The binder covers a mostly helical surface of a rubrerythrin diiron-binding domain-containing protein from Chloroflexota. An acid-rich stretch lies beside the target's C-terminal segment, where arginines give way to small and aliphatic side chains.

Target: MSNEATITELLELAIAAEKATEKLYRGLEAKFAHHQEVADFWGKYAAEEAGHVQWLERLRDTSNPKQLSAPADPIKLKDARKVLQFSVENTLKEVKNLEDAYQLVNDLENSETYAILEFLITNFSQEETRSFLRSQLNDHIAKLTTGFPTQFRSAIRRRAVEALE

Starting design: SAEEERETRLFVLGMKLAPLYIDVLGERNADRILERIVEILGGDRRIARRAVNLYREARREGDERLLGAARRAAAQ

This is the structural model for those sequences.
């Protein structure tokens, strides 16, 4: 039996995706260093991605090897590989302003990665930590819209409406 | 500037397209919708992403002002 298409591969892809996302958010933090409130937000977001990596590495290290060798959902594997197709360096170069950064992160955080992480938490995390991990994941995703500098989000929305009217 | 005018035109076109695709196909088709809008906007993924994600965010949050503006623009 091949190890390809297993839970192990899905988990390694998820770890790689979260590591790339952390690197991207650290790059955004650096790129917006002159805008302290924004840079602080990206830095906190990067730290949460590092926390996701630590959870996933712990799941890999503590899970039953027989469960990890089981077949993974081909759709989740395809989605995970697609998330990894971007280049962090080239993606950072394409960010010209704060709106670009916000929308890029919005796209990444609303991608298929959420479903992959929720699946792994539900099926492979320890029962006593599962509720905490799920809550942390949901809070992380919600912070982009509730915790990003409010005046900036309001300005984006206002500018969009003005362009349309 | 000419570049700013071009970006505004593409953004407005993307915001007109977003309700036509997203209201019909839903959130589950987001990647396919984005790729199609990128094609229509002549390959400008940055502007297409702006429009698609802003509209999707407005749908999730119930931002009726933005949704209404985009839907009215799409009807023209």
């Amino acid at each position: 039996m091949s190890n390809e298409a297993t839970i192990t591969e899905l988990l390694e892809l998820a770890i790689a995706a979260e590591k790339a996302t952390e690197k991207l958010y650290r790059g955004l933090e650096a790129k917006f260093a002159h805008h302290q409130e924004v840079a602080d937000f990206w830095g906190k977001y990067a730290a949460e991605e590092a926390g996701h990596v630590q959870w996933l590495e712990r799941l890999r290290d503590t899970s039953n090897p027989k469960q990890l060798s089981a077949p993974a959902d081909p759709i989740k594997l395809k989605d995970a590989r697609k998330v990894l197709q971007f280049s962090v360096e080239n993606t950072l170069k394409e960010v010209k302003n704060l709106e670009d950064a916000y929308q890029l992160v919005n796209d990444l955080e609303n991608s298929e990665t959420y479903a992959i992480l929720e699946f792994l938490i539900t099926n492979f995390s320890q029962e006593e930590t599962r509720s905490f991990l799920r809550s942390q994941l949901n809070d992380h995703i919600a912070k982009l819209t509730t915790g990003f500098p409010t005046q900036f989000r309001s300005a984006i929305r206002r500018r969009a409406v003005e362009a349309l009217e | 500037s000419a570049e700013e005018e071009r970006e505004t035109r593409l953004f407005v076109l993307g915001m007109k397209l977003a309700p036509l695709y997203i209201d019909v196909l839903g959130e589950r088709n987001a990647d396919r919708i984005l790729e199609r809008i990128v094609e229509i906007l002549g390959g400008d993924r940055r502007i297409a992403r702006r429009a698609v994600n802003l509209y999707r965010e407005a749908r999730r949050e119930g931002d009726e002002r933005l949704l209404g503006a985009a839907r009215r623009a799409a009807a023209q």

The design is a four-helix minibinder of 76 residues, so any higher residue number belongs to the target. All structures and outcomes here are computed, with none measured. Each variant is built on and compared with the reference, the best design up to that point.

## Variant 1: L34K/V38A

Binder Leu34 only grazes target Asp107, and Val38 makes no steady contact. The variant is expected to be a stronger binder and becomes the reference. Lys34 forms a salt bridge with Asp107, while Ala38 stays uninvolved. Elsewhere Glu7 pairs with Lys96, Asn53 adds a hydrogen bond to Gln103, and Asp31 loses Lys82. Placing a base beside an acid probably helps, though that edit is not isolated.

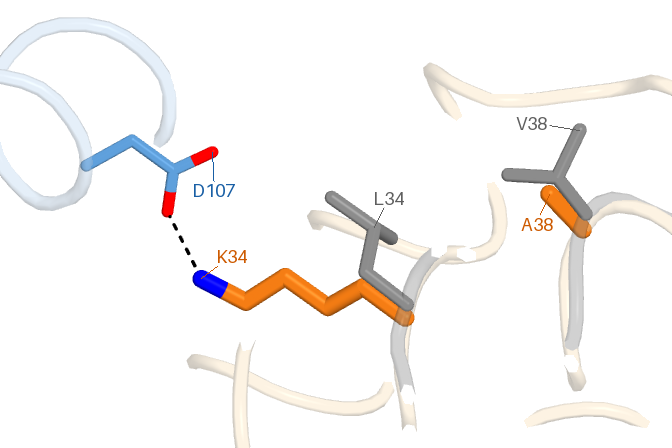
L34K/V38A near Asp107, with old side chains gray, new ones orange and target residues blue. In every panel, a dashed line is a polar contact in that particular model; a bond that most other predictions lack is treated as absent in the text.

## Variant 2: E35S/R50F/E61D/A69S

Arg50 pairs with target Glu99, Glu61 with Arg153 and Arg157, and Ala69 rests on Leu164; Glu35 has no regular partner. A weaker binder is expected. Phe50 lies against Glu99 and Ile156, Asp61 keeps only Arg157, and Ser69 hydrogen-bonds to Glu165, which loses binder Arg72. The lost charge pairs likely outweigh the additions.

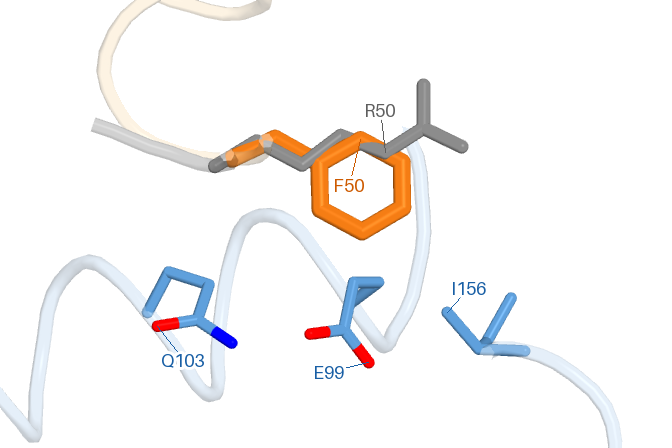
R50F with target Glu99, Gln103 and Ile156.

## Variant 3: E7F/L54V/E57A/D63N

Glu7 pairs with target Lys96, Leu54 touches Ile156, Glu57 engages Tyr102, Arg153 and Arg157, and Asp63 also pairs with Arg157. This is expected to be a much weaker binder, with no reliable placement on the target. Removing three acids that face basic residues is a plausible cause.

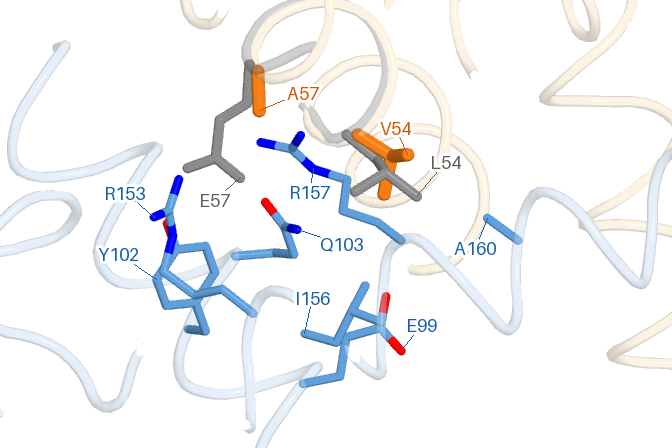
E57A and L54V overlaid on the reference pose, near target Tyr102, Arg153, Ile156 and Arg157.

## Variant 4: R50Q/R60E/D63I/A73G

Arg50 and Asp63 form salt bridges with target Glu99 and Arg157, Ala73 brushes Leu164, and Arg60 has no steady partner. The prediction is a far weaker binder whose position is uncertain. Neither salt bridge can survive these edits, and glycine may also loosen helix 4.

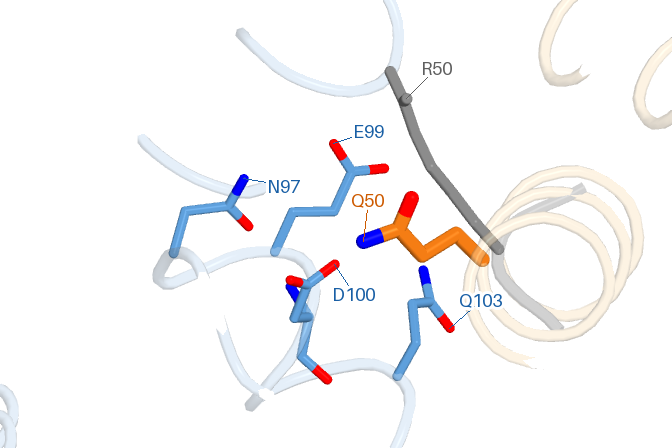
R50Q overlaid on the reference pose, near target Glu99, Asp100 and Gln103.

## Variant 5: E57Q/L66Y

Glu57 contacts target Tyr102, Arg153 and Arg157, while Leu66 sits on Ala160 and Val161. Together the edits are expected to give a much weaker binder. Gln57 trades those partners for a hydrogen bond to Gln103, Tyr66 lies on Arg157 and Val161, and Ala69 slips off Leu164. Either the lost charge or the bulky ring could be responsible.

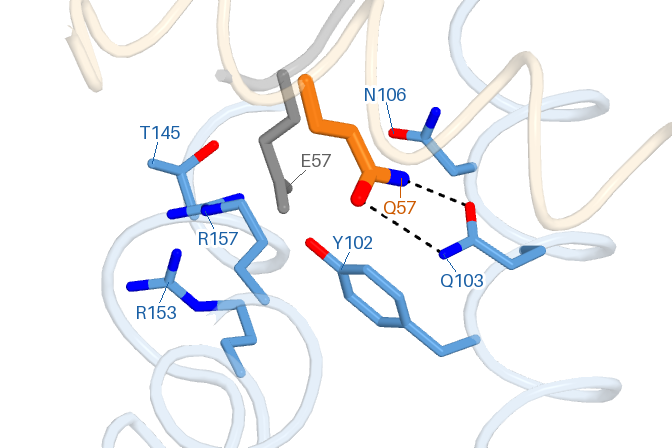
E57Q among target Tyr102, Gln103, Arg153 and Arg157.

## Variant 6: K34L/R65E

Lys34 pairs with target Asp107, and Arg65 touches Val161 while pairing with Glu165. The variant is expected to be a weaker binder. Both salt bridges disappear, as do the hydrogen bonds from Asn53 to Asp107 and the Gln103 side chain. Glu65 still touches Val161 but may be repelled by Glu165.

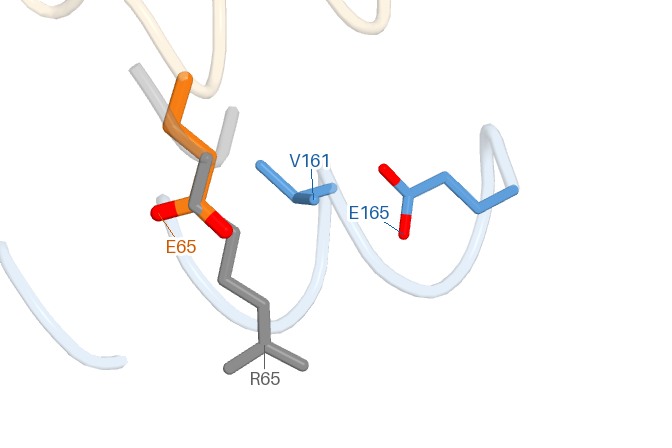
R65E with target Val161 and Glu165.

## Variant 7: E7W/V12Q/R46L/E61M

Glu7 pairs with target Lys96, Val12 touches Ala163, Arg46 lies along Lys96 and pairs with Asp100, and Glu61 bridges Arg153 and Arg157. A far weaker binder is expected, and no dependable pose emerges. Hydrophobic side chains presumably cannot replace the three charged ones.

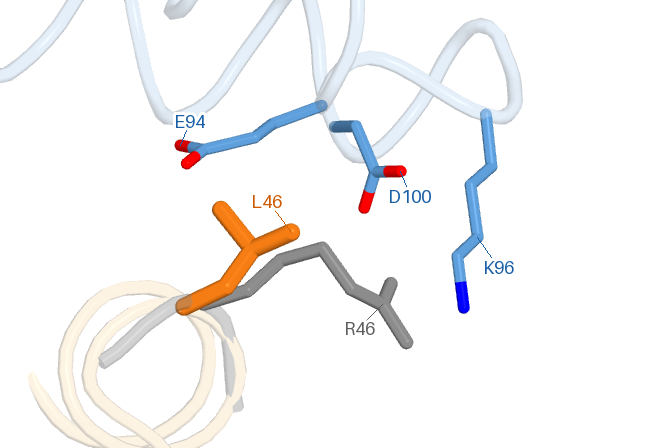
R46L overlaid on the reference pose, near target Glu94, Lys96 and Asp100.

## Variant 8: K34L/E39R/I40P/E61D

Lys34 pairs with target Asp107 and Glu61 with both Arg153 and Arg157; Glu39 and Ile40 sit outside the interface. The outcome is a much weaker predicted binder. Leu34 makes no steady contact, and Asp61 holds only Arg157. Pro40 may compound these losses by distorting helix 2.

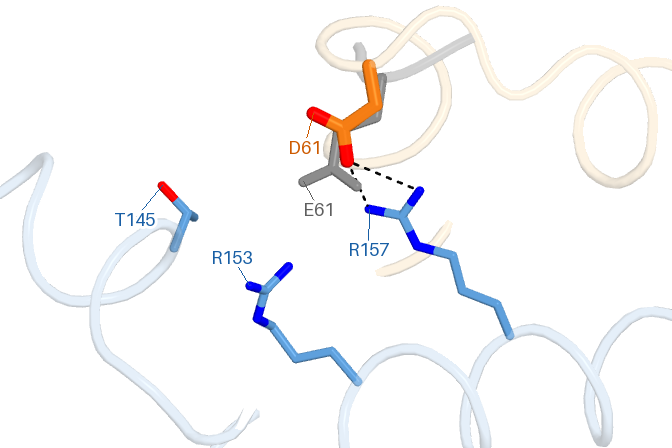
E61D with target Arg153 and Arg157.

## Variant 9: E7R/N53Q/R60E/A69V

Glu7 pairs with target Lys96, Asn53 hydrogen-bonds to Gln103 and Asp107, Ala69 touches Leu164, and Arg60 lacks a regular partner. The variant is expected to be far weaker as a binder and has no trustworthy pose. Arg7 could repel Lys96, and the longer Gln53 might misalign the hydrogen bonds.

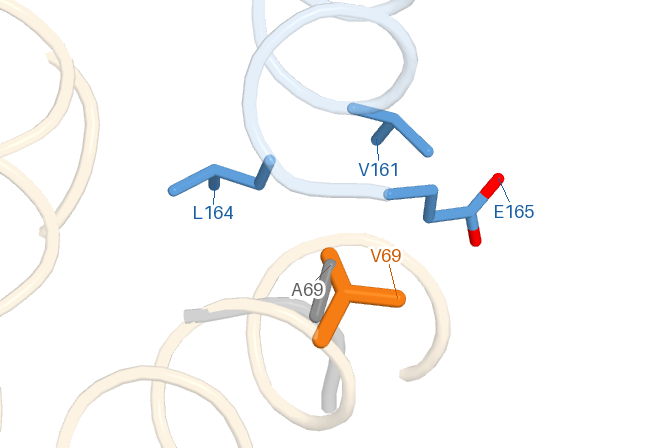
A69V overlaid on the reference pose, near target Val161, Leu164 and Glu165.

## Variant 10: D31R

Asp31, on helix 2, has no steady contact in the reference. The edit is expected to leave binding about unchanged and is not kept. Arg31 comes near the like charge of target Lys82, apparently at little cost.

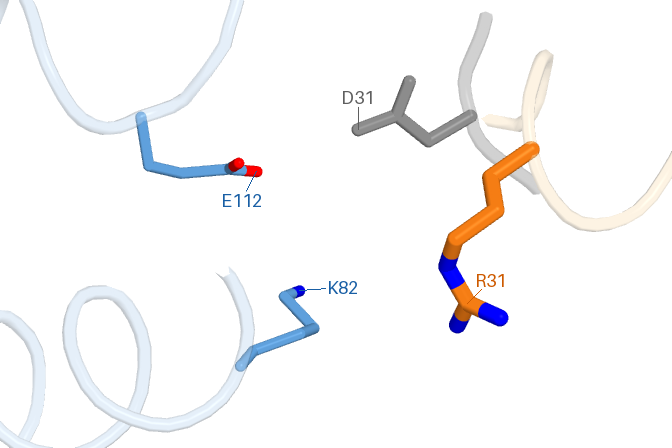
D31R with target Lys82 and Glu112.

## Variant 11: E3K/R50W

Glu3 skims target Lys96, and Arg50 pairs with Glu99. The expected result is a much weaker binder. Lys3 puts a positive charge beside Lys96. Trp50 contacts Glu99, Asp100 and Gln103 but forms no salt bridge, while Glu57 loses Tyr102 and Glu61 loses Arg153. The large ring may displace helix 3, though Lys3 could share the blame.

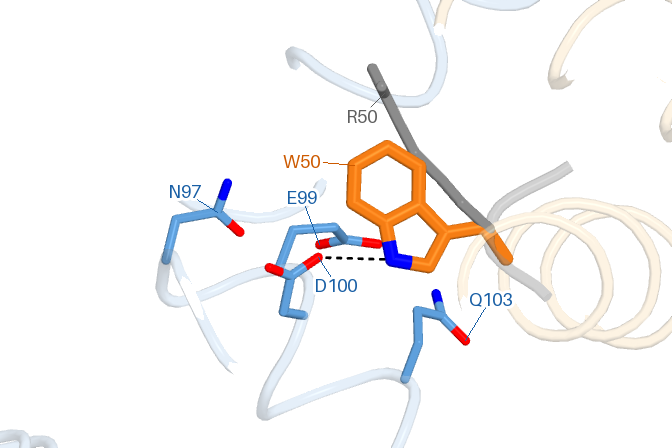
R50W with target Glu99, Asp100 and Gln103.

## Variant 12: E57D

Glu57 hydrogen-bonds to target Tyr102 and pairs with Arg153 and Arg157. With this single edit the design is expected to be a stronger binder, and it becomes the reference. Asp57 gives up those contacts and hydrogen-bonds to Asn106. Binder Arg56 also reaches Asn106, Arg60 reaches Asn110, and Ala69 meets Val161, although Arg72 loses Glu165. The shorter acid seems to let helix 3 settle against the asparagines, so the salt bridges from position 57 appear dispensable.

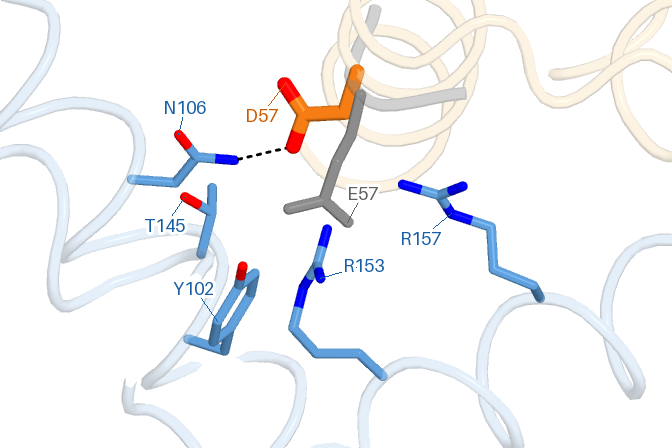
E57D among target Tyr102, Asn106, Arg153 and Arg157.

## Variant 13: A58Y/E61R

Ala58 is at the edge of target Arg157, and Glu61 pairs with that residue and Arg153. A much weaker binder is expected, without a well-defined pose. Arg61 would face two like charges, and Tyr58 may crowd the same spot.

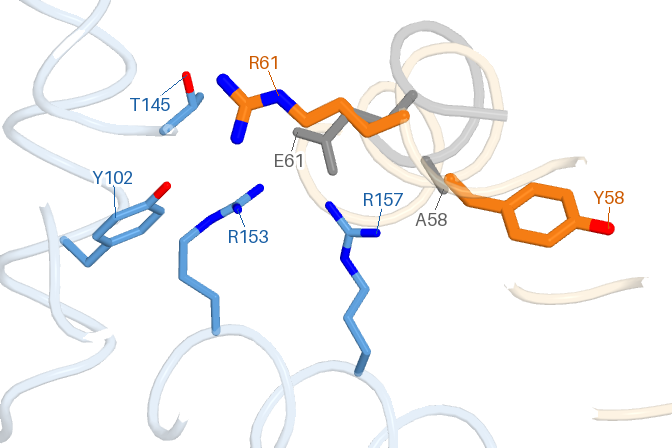
A58Y/E61R overlaid on the reference pose, near target Tyr102, Arg153 and Arg157.

## Variant 14: E7D/R46T/R49H/E61V

All four original residues make salt bridges: Glu7 to target Lys96, Arg46 to Asp100, Arg49 to Asp107, and Glu61 to Arg153 and Arg157. Arg49 also lies on Gln103 and Leu104. The variant is expected to be a far weaker binder and cannot be placed with confidence. Shortening all four and largely neutralizing three probably removes too many anchors.

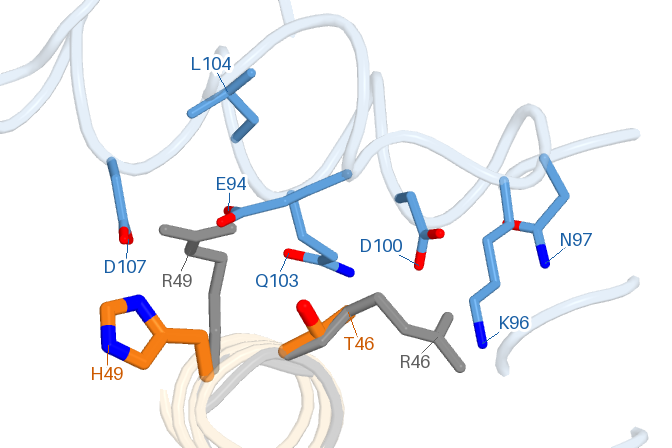
R46T/R49H overlaid on the reference pose, near target Asp100, Gln103, Leu104 and Asp107.

## Variant 15: A58V/D63H

Ala58 lightly contacts target Arg157, which pairs with Asp63 in the binder's loop. Here the prediction is a much weaker binder with an unresolved pose. Losing the acid is a likely cause, in line with variants 3 and 4, but valine is also a poorer helix former than alanine.

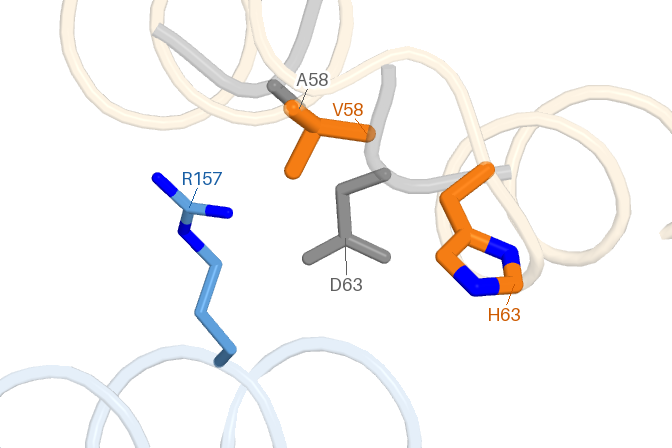
D63H and A58V overlaid on the reference pose, beside target Arg157.

## Variant 16: L20R/D31R/I33V/A73V

Asp31 and Ala73 only graze target Lys82 and Leu164 respectively, while Leu20 and Ile33 have no steady contacts. This combination is expected to be a stronger binder and becomes the reference. Arg31 pairs with Glu112 despite nearby Lys82, which now pairs with binder Glu35. Val73 settles on Leu164, and Phe11 extends to Ala163 and Leu164, although Val12 and Leu54 lose their packing. Arg20 and Val33 stay off the target. Since D31R alone was neutral on the previous reference, the gain may depend on context or on better coverage of Leu164.

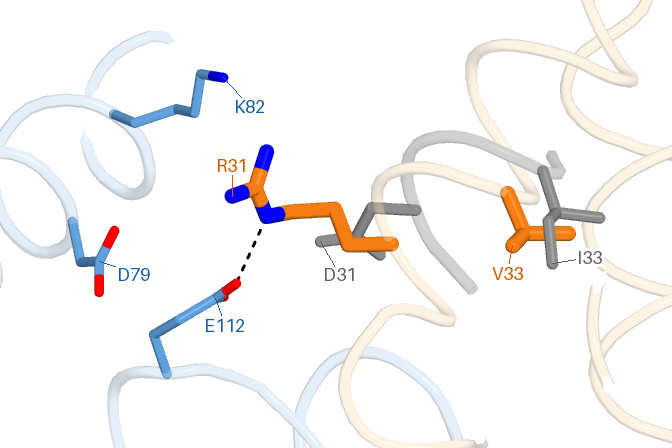
D31R and I33V near target Asp79, Lys82 and Glu112.

## Variant 17: R31D/K34L/D57E/E61D

Arg31 pairs with target Glu112, Lys34 with Asp107, and Glu61 with Arg153 and Arg157, while Asp57 hydrogen-bonds to Asn106. The variant is expected to be a much weaker binder. Asp31 faces the like charge of Glu112, Leu34 hardly reaches Asp107, and Arg56 loses Asn106. Glu57 regains Tyr102 and Arg157, and Asp61 keeps both arginines, so the loss probably stems from helix 2 and from undoing the favorable E57D edit.

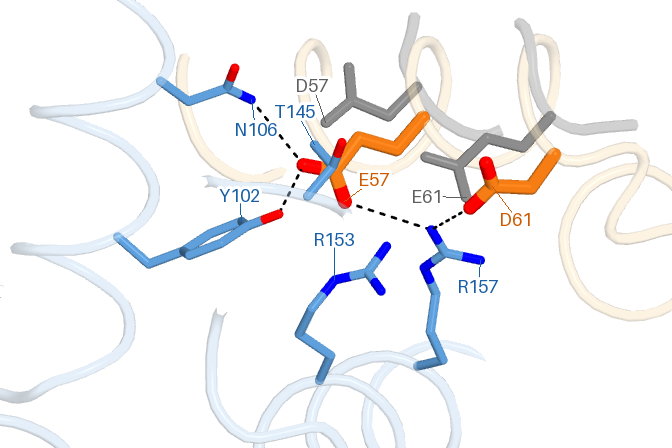
D57E/E61D among target Tyr102, Asn106, Arg153 and Arg157.

## Variant 18: D57P

Asp57 hydrogen-bonds to target Asn106 from within helix 3. A far weaker binder is expected from this one edit. Pro57 merely brushes Arg157, and Arg56 loses Asn106, Asn53 a bond to Gln103, and Glu35 its pairing with Lys82. Proline lacks both the acid and a backbone NH, so it likely disturbs the helix as well as the local bond.

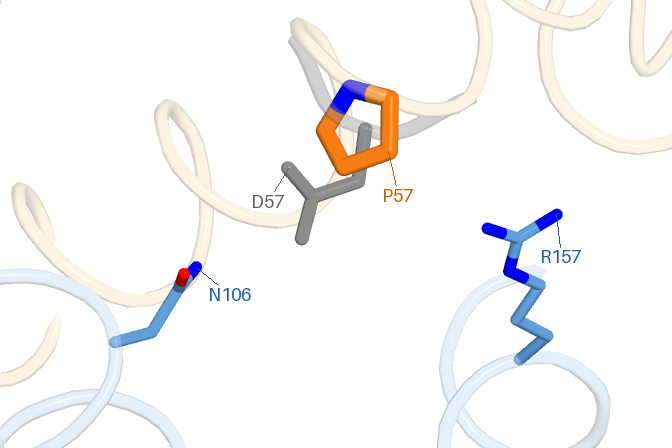
D57P with target Asn106 and Arg157.

## What the predictions favor

Variant 16 is the best design, carrying L20R/D31R/I33V/L34K/V38A/E57D/A73V. It has a confidently modelled interface and is expected to be a much stronger binder than the start.

Final design: SAEEERETRLFVLGMKLAPRYIDVLGERNARRVKERIAEILGGDRRIARRAVNLYRDARREGDERLLGAARRVAAQ

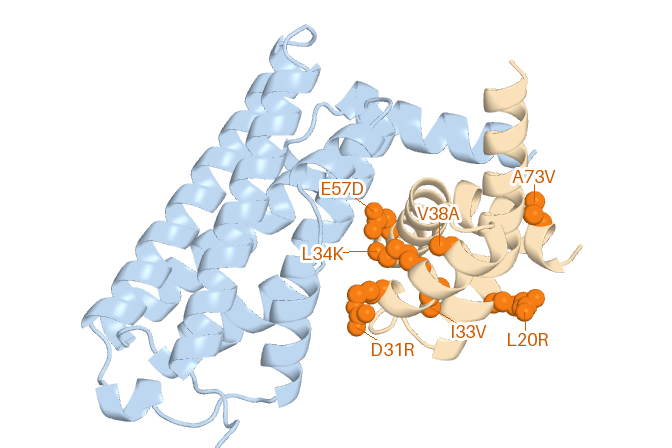
The final complex, with the target pale blue, the binder pale orange and side chains that differ from the start as orange spheres.

The predictions favor charges matched to each patch. Binder Arg46, Arg50, Arg49 and Lys34 serve target Asp100, Glu99 and Asp107, with Arg31 and Arg65 reaching Glu112 and Glu165. Acids at binder positions 61 and 63 meet Arg153 and Arg157, while Glu7 and Glu35 meet Lys96 and Lys82.

Between these patches, the modelled interface relies on hydrogen bonds from binder Asn53, Arg56, Asp57 and Arg60 to target Gln103, Asn106, Asp107 and Asn110. Aspartate over glutamate at 57 is the only gain traced to a single edit. The nonpolar patch from Ala160 to Leu164 suits hydrophobic side chains: Phe11, Met15, Leu66, Ala69 and Val73.

Proline at 57 is clearly disfavored. On the less certain evidence of combined edits, the predictions also argue against aromatic rings at 50, leucine at 34, larger residues at 58, and replacing Glu7, Glu61 or Asp63.